The target was a carboxypeptidase regulatory-like domain-containing protein from a Planctomycetota bacterium, and the sequence used may represent just one domain. Its site combined several strands with a proline-rich stretch, bordered by an arginine and an aspartate.

Target sequence: MTASRFPAALLVGLVAFAGCNARTGSISGTVTVDGVPIGNGSVTIVGAQGTPASASIVAGEYRVEKVPIGPARIAVRSLPPPSMMAPPPKPGSGDGPATVPPTFEPLPDRYLTPEQSGLSLEVVAGEQQHDITVTAK

The starting design was a 92-residue minibinder: SIYPNEYEEDLDVYDKNGNYVLSMRVRIDLKEGYIEVEIDNKNFKEPLIPFEEDDVAVAEIRYKGKTYLIVLRDGEIYVFDDYGRPYYPELQ

Backbone model:
Amino acid sequence: MTASRFPAALLVGLVAFAGCNARTGSISGTVTVDGVPIGNGSVTIVGAQGTPASASIVAGEYRVEKVPIGPARIAVRSLPPPSMMAPPPKPGSGDGPATVPPTFEPLPDRYLTPEQSGLSLEVVAGEQQHDITVTAK
Amino acid sequence: SIYPNEYEEDLDVYDKNGNYVLSMRVRIDLKEGYIEVEIDNKNFKEPLIPFEEDDVAVAEIRYKGKTYLIVLRDGEIYVFDDYGRPYYPELQ
Repeated sequence: MTASRFPAALLVGLVAFAGCNARTGSISGTVTVDGVPIGNGSVTIVGAQGTPASASIVAGEYRVEKVPIGPARIAVRSLPPPSMMAPPPKPGSGDGPATVPPTFEPLPDRYLTPEQSGLSLEVVAGEQQHDITVTAK
Repeated sequence: SIYPNEYEEDLDVYDKNGNYVLSMRVRIDLKEGYIEVEIDNKNFKEPLIPFEEDDVAVAEIRYKGKTYLIVLRDGEIYVFDDYGRPYYPELQ
């Protein structure tokens, strides 16, 4: 029952990259890899001015705020589940290899670069839904 | 506050076999939501992505063709590759 050390305001730090111009949009939607929702990850949207805005993907859903209107390109990263990134066991302790957890495969590197991802959208003012589909190959 | 809003550590990073990989100076600003990392006199500033239900935050650094996931969990800094396999950071 412990409260999160990361208050909701922590997400605001990622929004700080949104442009300070008069017109911006907020984008939300889903992210799937070969039709399967990405459990954990990040989305980065880079508009015409080159200012990136980023947000987490949780349970296949994302929301990026204060993105300047106009054409934008998108980068996506799938991240290992936070449970896989737990403190490692000390070397040689316990039954390290007894059970192999499900493996995690990163997305192809092209999705990490807005210019190479092939992912784009036209940002409009206000709320906008945009679903992102990527492939594992 | 019981937990600080800023972290700064100088780390020597080792692999599972005890081999030295690299050194990094890490500064995390939880309030502003970013990480700054220095490796070999090169500086990186990246978003710190929170995962509130898990009470962790994750940042990504790419250096010399490799990805390092820097994870803040329970006031401690951990390092993983992009497959979630651990590195072993030690304070300098």

Every structure and every effect on binding described here came from computation, not from experiment.

At the start, binder P47, I49 and F51 lay against the target's strands, while binder L69, V71, R73, Y78 and F80 followed the stretch from target L79 to P87. Binder E60 and R62 formed salt bridges with target R77 and D109, respectively. Each new design made substitutions in the best binder so far, called the incumbent.

The first design carried Y3S/E60K, and the modelled interface deteriorated sharply. Binder position 3 had no stable target contact with either side chain. Lysine at position 60 gained a hydrogen bond to the backbone of target S78 but gave up the salt bridge with target R77, and the binder shifted. Placing a positive charge beside arginine was a plausible cause, although Y3S may have contributed.

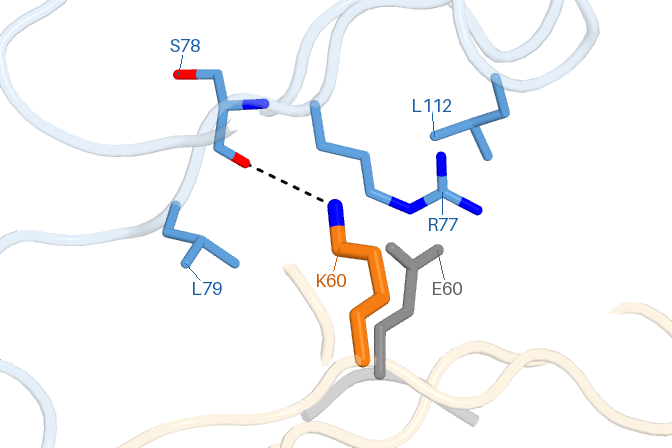
E60K is shown with the old side chain in gray, the new one in orange, and target R77, S78, L79 and L112 in blue. The close-ups each come from a single predicted structure, whose polar contacts are dashed; the discussion ignores those that don't recur across predictions.

With F51M/F80L, the modelled interface also deteriorated greatly. Binder M51 kept target N40 and P82 and reached M85, but lost the phenylalanine's contacts with target S56, V58 and L79. Binder L80 retained target M85 while losing A86. Removing both aromatic rings may have disturbed the neighboring packing, since the binder moved and its L69 and V71 left target M85.

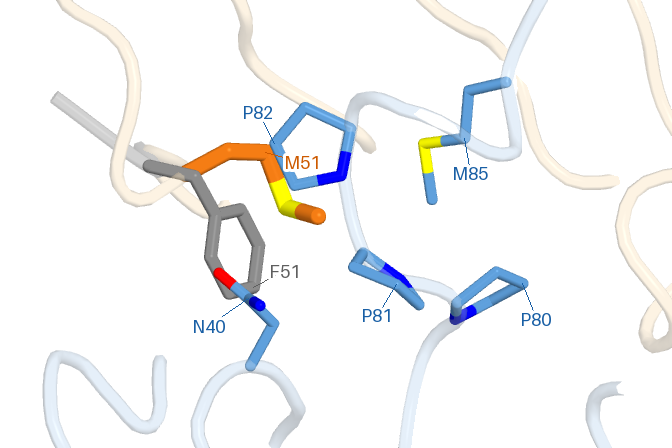
F51M is shown near target N40, P80, P81, P82 and M85, with the old binder superimposed on the new pose.

Y3M/D82E caused a large deterioration of the modelled interface. Binder position 3 again made no lasting contact, and E82 rested on target P106 as the aspartate had. The binder nevertheless shifted, drawing its I49 away from target S42 and S56. Contacts at the substituted positions did not explain the result.

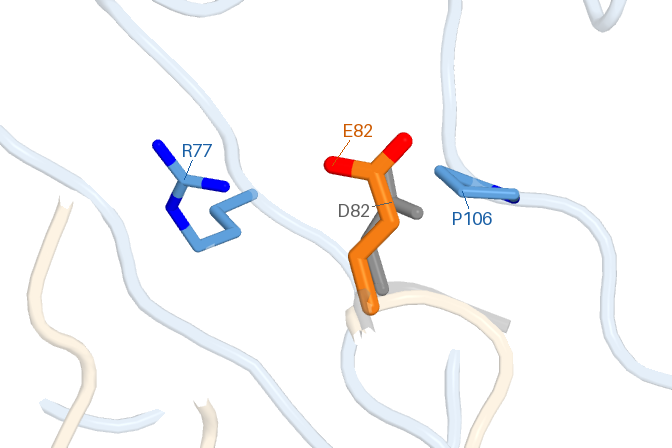
D82E is shown beside target R77 and P106.

After the single substitution L22E, the modelled interface deteriorated markedly. Neither side chain at this binder strand position touched the target consistently, yet the pose changed and binder I49 and F51 left target S56. The effect was presumably indirect, perhaps because a charge in place of leucine unsettled the binder's own sheet.

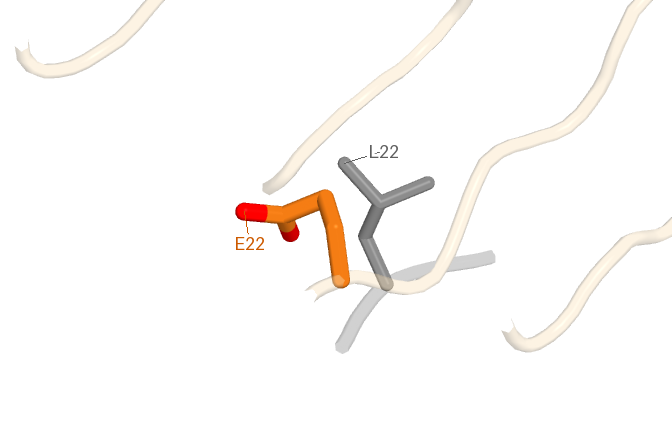
L22E is shown with no target residue near enough to draw.

The next design paired E32M/D82E, and its modelled interface deteriorated severely. Binder loop position 32 had no persistent contact before or after. Binder E82 kept target P106 but came close to the like charge of target D109, and the pose shifted. Repulsion may have contributed, although that approach had not appeared in the earlier D82E design, and neither design isolated the substitution.

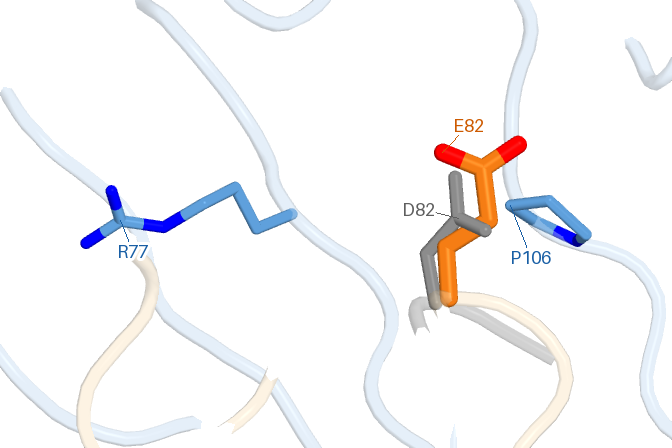
D82E is shown with target R77 and P106.

Under D82R alone, the modelled interface deteriorated. The arginine preserved the contact with target P106 and added a salt bridge to target D109, which looked locally favorable. Elsewhere, binder I49 and F51 lost contact with target S56. These changes gave no clear explanation, but they showed that an added salt bridge need not raise predicted affinity.

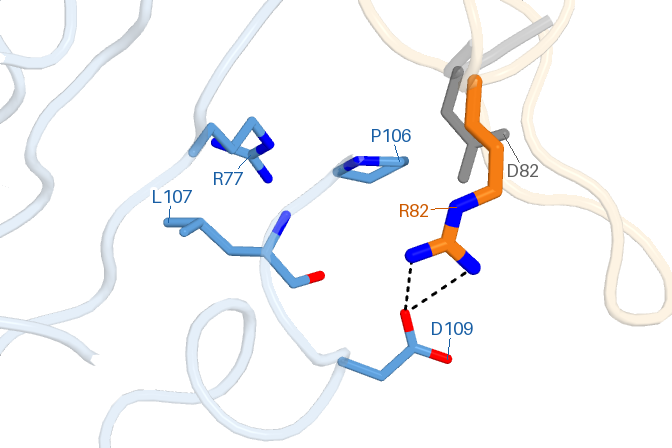
D82R is shown among target R77, P106, L107 and D109.

E52R/L72F made the modelled interface deteriorate drastically. Neither binder E52, in a loop, nor L72, in a strand, had held a steady contact with the target. The variant could not be placed reliably on the target, so there were no trustworthy new contacts to interpret.

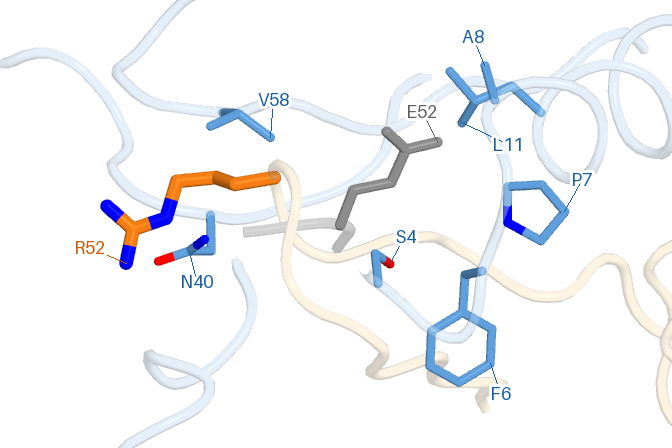
E52R is shown with the variant superimposed on the earlier design's pose, near target residues including F6, P7, N40 and V58.

A large deterioration of the modelled interface followed L48Q. Neither leucine nor glutamine engaged the target consistently, but the binder moved and the adjacent I49 lost target S42 and S56. The leucine may have helped position the binder strand that followed it. The starting design was still the incumbent.

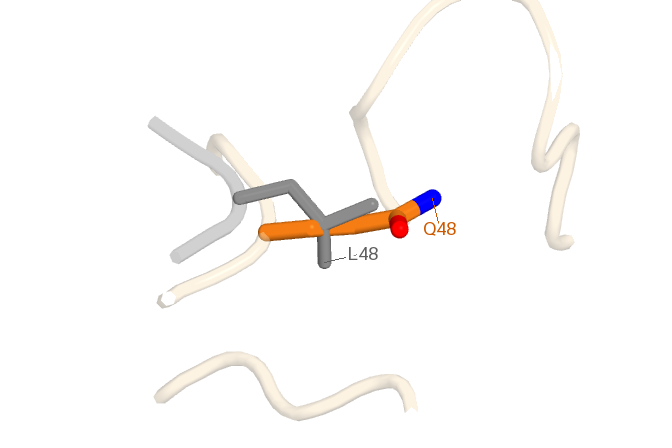
L48Q is shown without target residues, none being close enough to draw.

With E60M, the modelled interface improved. Methionine surrendered the salt bridge to target R77 but still packed against that residue, and binder E46 took over the charge pairing. Binder I49 and V58 also gained contact with target L79. A long, uncharged side chain probably suited the aliphatic part of the arginine and its nonpolar surroundings. Binder I49 and F51 lost target S56 here too, so that loss alone could hardly explain the earlier setbacks. This design became the incumbent.

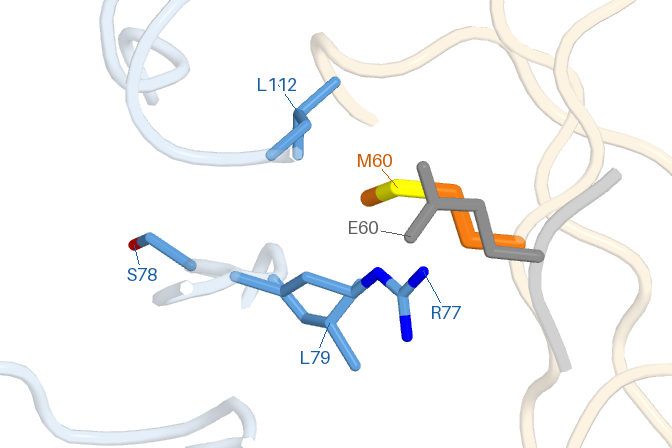
E60M is shown beside target R77, S78, L79 and L112.

Adding P50I/F51L improved the modelled interface again. Binder P50 had only grazed target S56, whereas I50 formed a backbone hydrogen bond with it. Proline lacks an amide hydrogen and restricts the backbone, so its replacement plausibly let this strand pair better with the target. Binder L51 kept the phenylalanine's contacts with target N40, L79 and P82. The two substitutions were not tested separately, and both were carried forward.

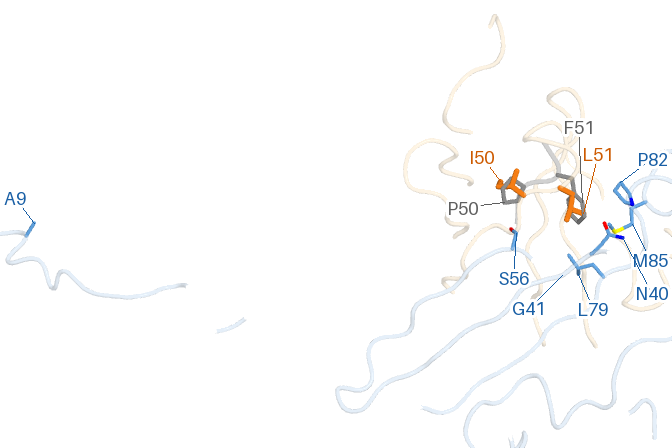
P50I and F51L are shown with target residues including N40, G41, S56, L79 and P82.

On this new incumbent, E52R left the modelled interface essentially unchanged. Binder E52 had come to rest against target P82, and arginine gave up that apparently dispensable contact. The result cast suspicion on L72F in the earlier pair, although the backgrounds differed. E52R was not retained.

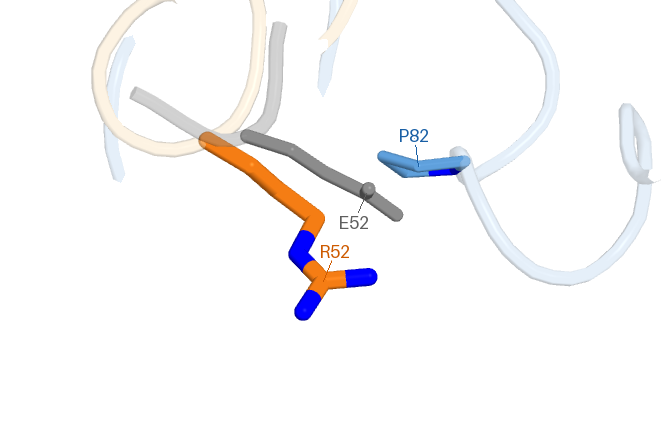
E52R is shown near target P82.

When M60T/V71Y was tried, the modelled interface deteriorated substantially. In the incumbent, binder M60 spanned target R77 and L112; the shorter threonine reached only R77, and binder R62 also lost target L112. Binder Y71 kept target M85 and added a hydrogen bond to the backbone of target P80. Lost packing may have outweighed that bond, or the bulky tyrosine may itself have fitted poorly.

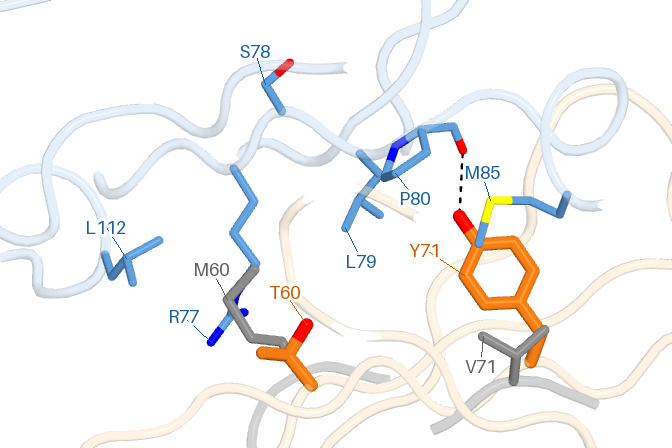
M60T and V71Y are shown with target R77, S78, L79, P80, M85 and L112.

The modelled interface deteriorated steeply with L51S/M60G. Serine at binder position 51 held none of the leucine's contacts with target N40, L79 and P82. Glycine at position 60 lost target L112 and scarcely reached target R77. Both substitutions stripped nonpolar surface from the interface, which probably accounted for the decline, in unknown shares.

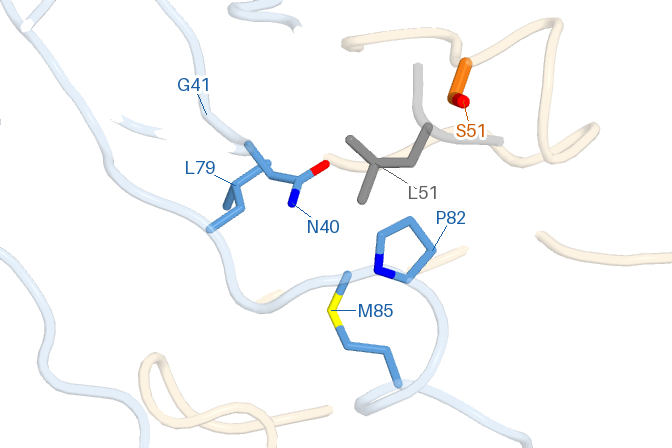
L51S is shown near target N40, G41, L79, P82 and M85.

L69V/F80L likewise produced a large deterioration in the modelled interface. Binder L69 had packed against target L79 and P80, whereas valine merely brushed L79. Binder L80 again lost target A86, and the pose changed. Both positions remained hydrophobic, suggesting that reach and shape mattered at one or both.

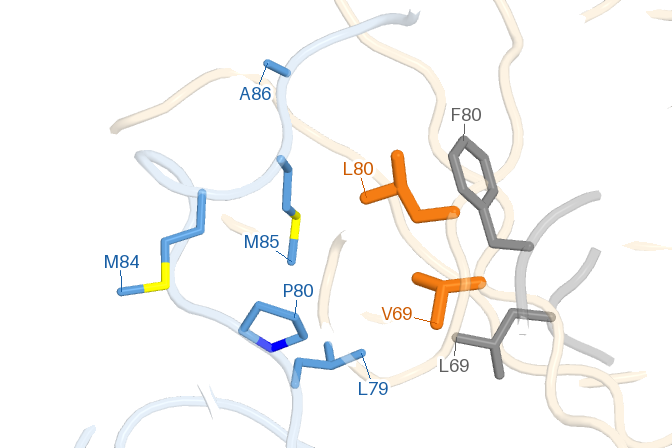
L69V and F80L are shown beside target L79, P80, M84, M85 and A86.

Y78H made no appreciable difference to the modelled interface. Histidine lay against target P87 as tyrosine had, suggesting that this contact needed neither the larger ring nor its hydroxyl. The incumbent was kept.

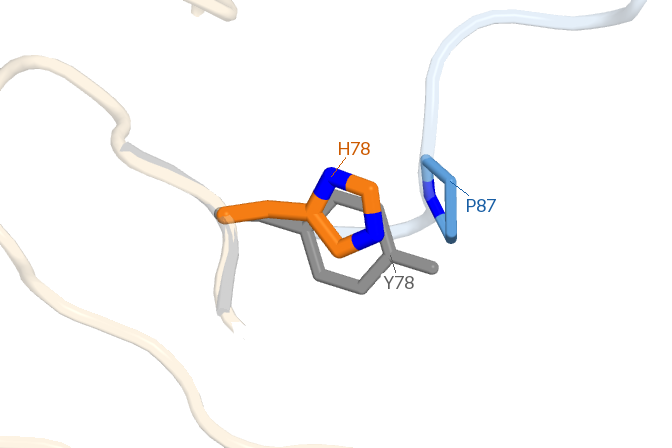
Y78H is shown next to target P87.

The following design carried L51I/Y78L, and the modelled interface improved. Binder I51 retained target N40 and P82 but released L79, while binder L78 touched target A86 as well as P87. Binder V58 also gained target M85. Leucine may have fitted the target's nonpolar loop more closely, and β-branched isoleucine generally suits a strand, but neither could be credited alone. Both passed into the new incumbent.

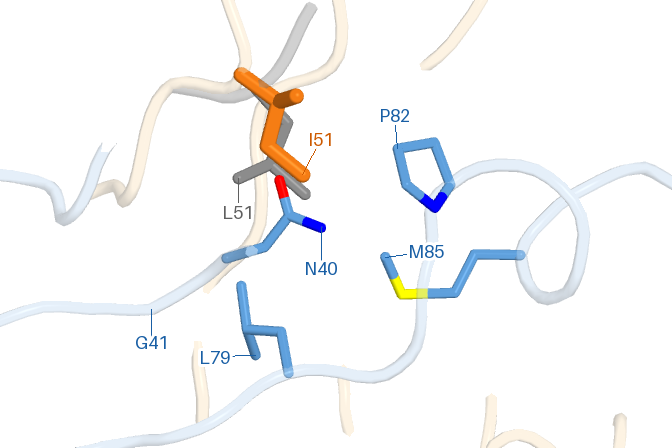
L51I is shown with target N40, G41, L79, P82 and M85.

With I49S/D82M, the modelled interface deteriorated heavily. Binder I49 had packed against target G41, S42 and L79, and serine replaced this with a hydrogen bond to the backbone of target G41. Binder M82 kept target P106 and removed the like charge near target D109. The lost isoleucine packing seemed the likelier cause, though no design that replaced binder D82 had fared well.

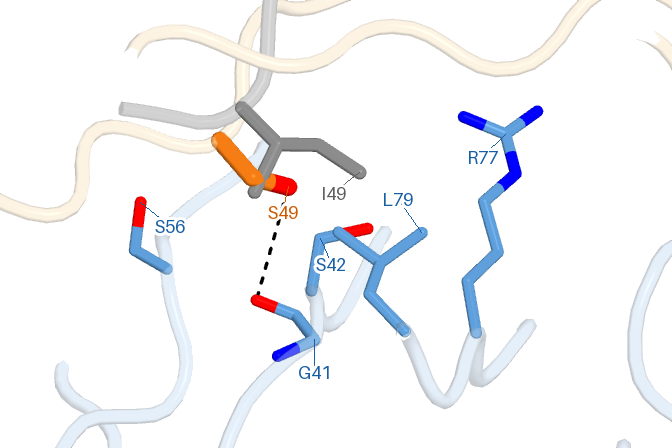
I49S is shown among target G41, S42, S56, R77 and L79.

R62Y/G84W led the modelled interface to deteriorate greatly. Binder G84 had hardly touched the target, whereas tryptophan lay against target L79, P80, M85 and F104. Binder Y62, however, lost both the arginine's salt bridge with target D109 and its packing on target L112. Binder R73 also lost its hydrogen bond to the backbone of target M85. Either R62 was worth more than the added surface, or the tryptophan crowded existing contacts; both were possible.

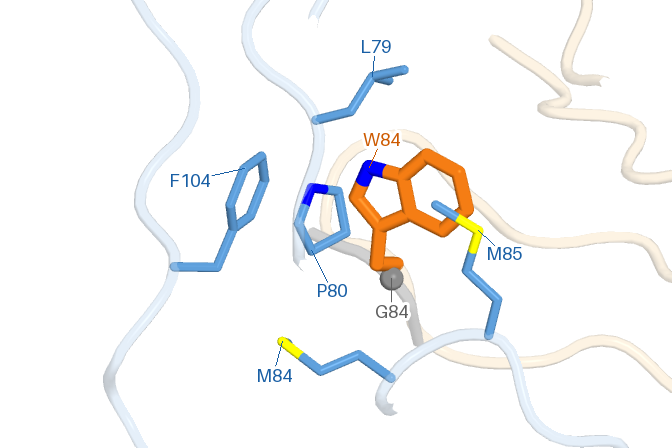
G84W is shown with target L79, P80, M84, M85 and F104.

The best design overall therefore carried P50I/L51I/E60M/Y78L from its successive rounds, amounting to P50I/F51I/E60M/Y78L relative to the start. Its modelled interface was greatly improved over the starting one and was predicted with confidence.

Final sequence: SIYPNEYEEDLDVYDKNGNYVLSMRVRIDLKEGYIEVEIDNKNFKEPLIIIEEDDVAVAMIRYKGKTYLIVLRDGEILVFDDYGRPYYPELQ

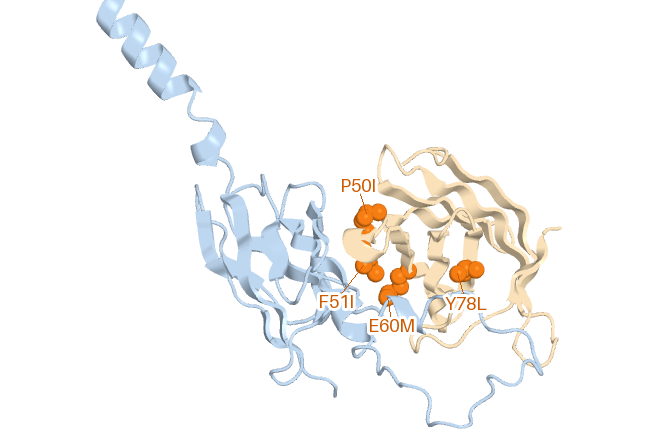
The whole final complex is shown with the target in pale blue, the binder in pale orange, and side chains that differ from the start as orange spheres.

Against this target, the predictions favored a binder sheet with nonpolar side chains of sufficient reach and a few well-placed polar contacts. On one strand, they favored isoleucine at binder position 49 against target G41, S42 and L79, a residue at 50 whose backbone could hydrogen-bond to target S56, and a branched hydrophobic residue at 51 against target N40 and P82. The clearest single preference was for methionine at binder position 60, spanning target R77 and L112, with binder R62 nearby to pair with target D109. Along the target's proline-rich stretch, the favored design used binder V58, L69, V71, L78 and F80 for packing and R73 for hydrogen bonds to the target backbone.

The predictions disfavored designs with small side chains at binder positions 49, 51, 60 or 69, lysine at 60, leucine at 80, or replacements for R62 or D82, although most of that evidence came from paired substitutions. They also disfavored polar replacements for binder L22 and L48, despite their lack of steady target contacts. An extra salt bridge, hydrogen bond or aromatic contact was not in itself enough to improve predicted binding.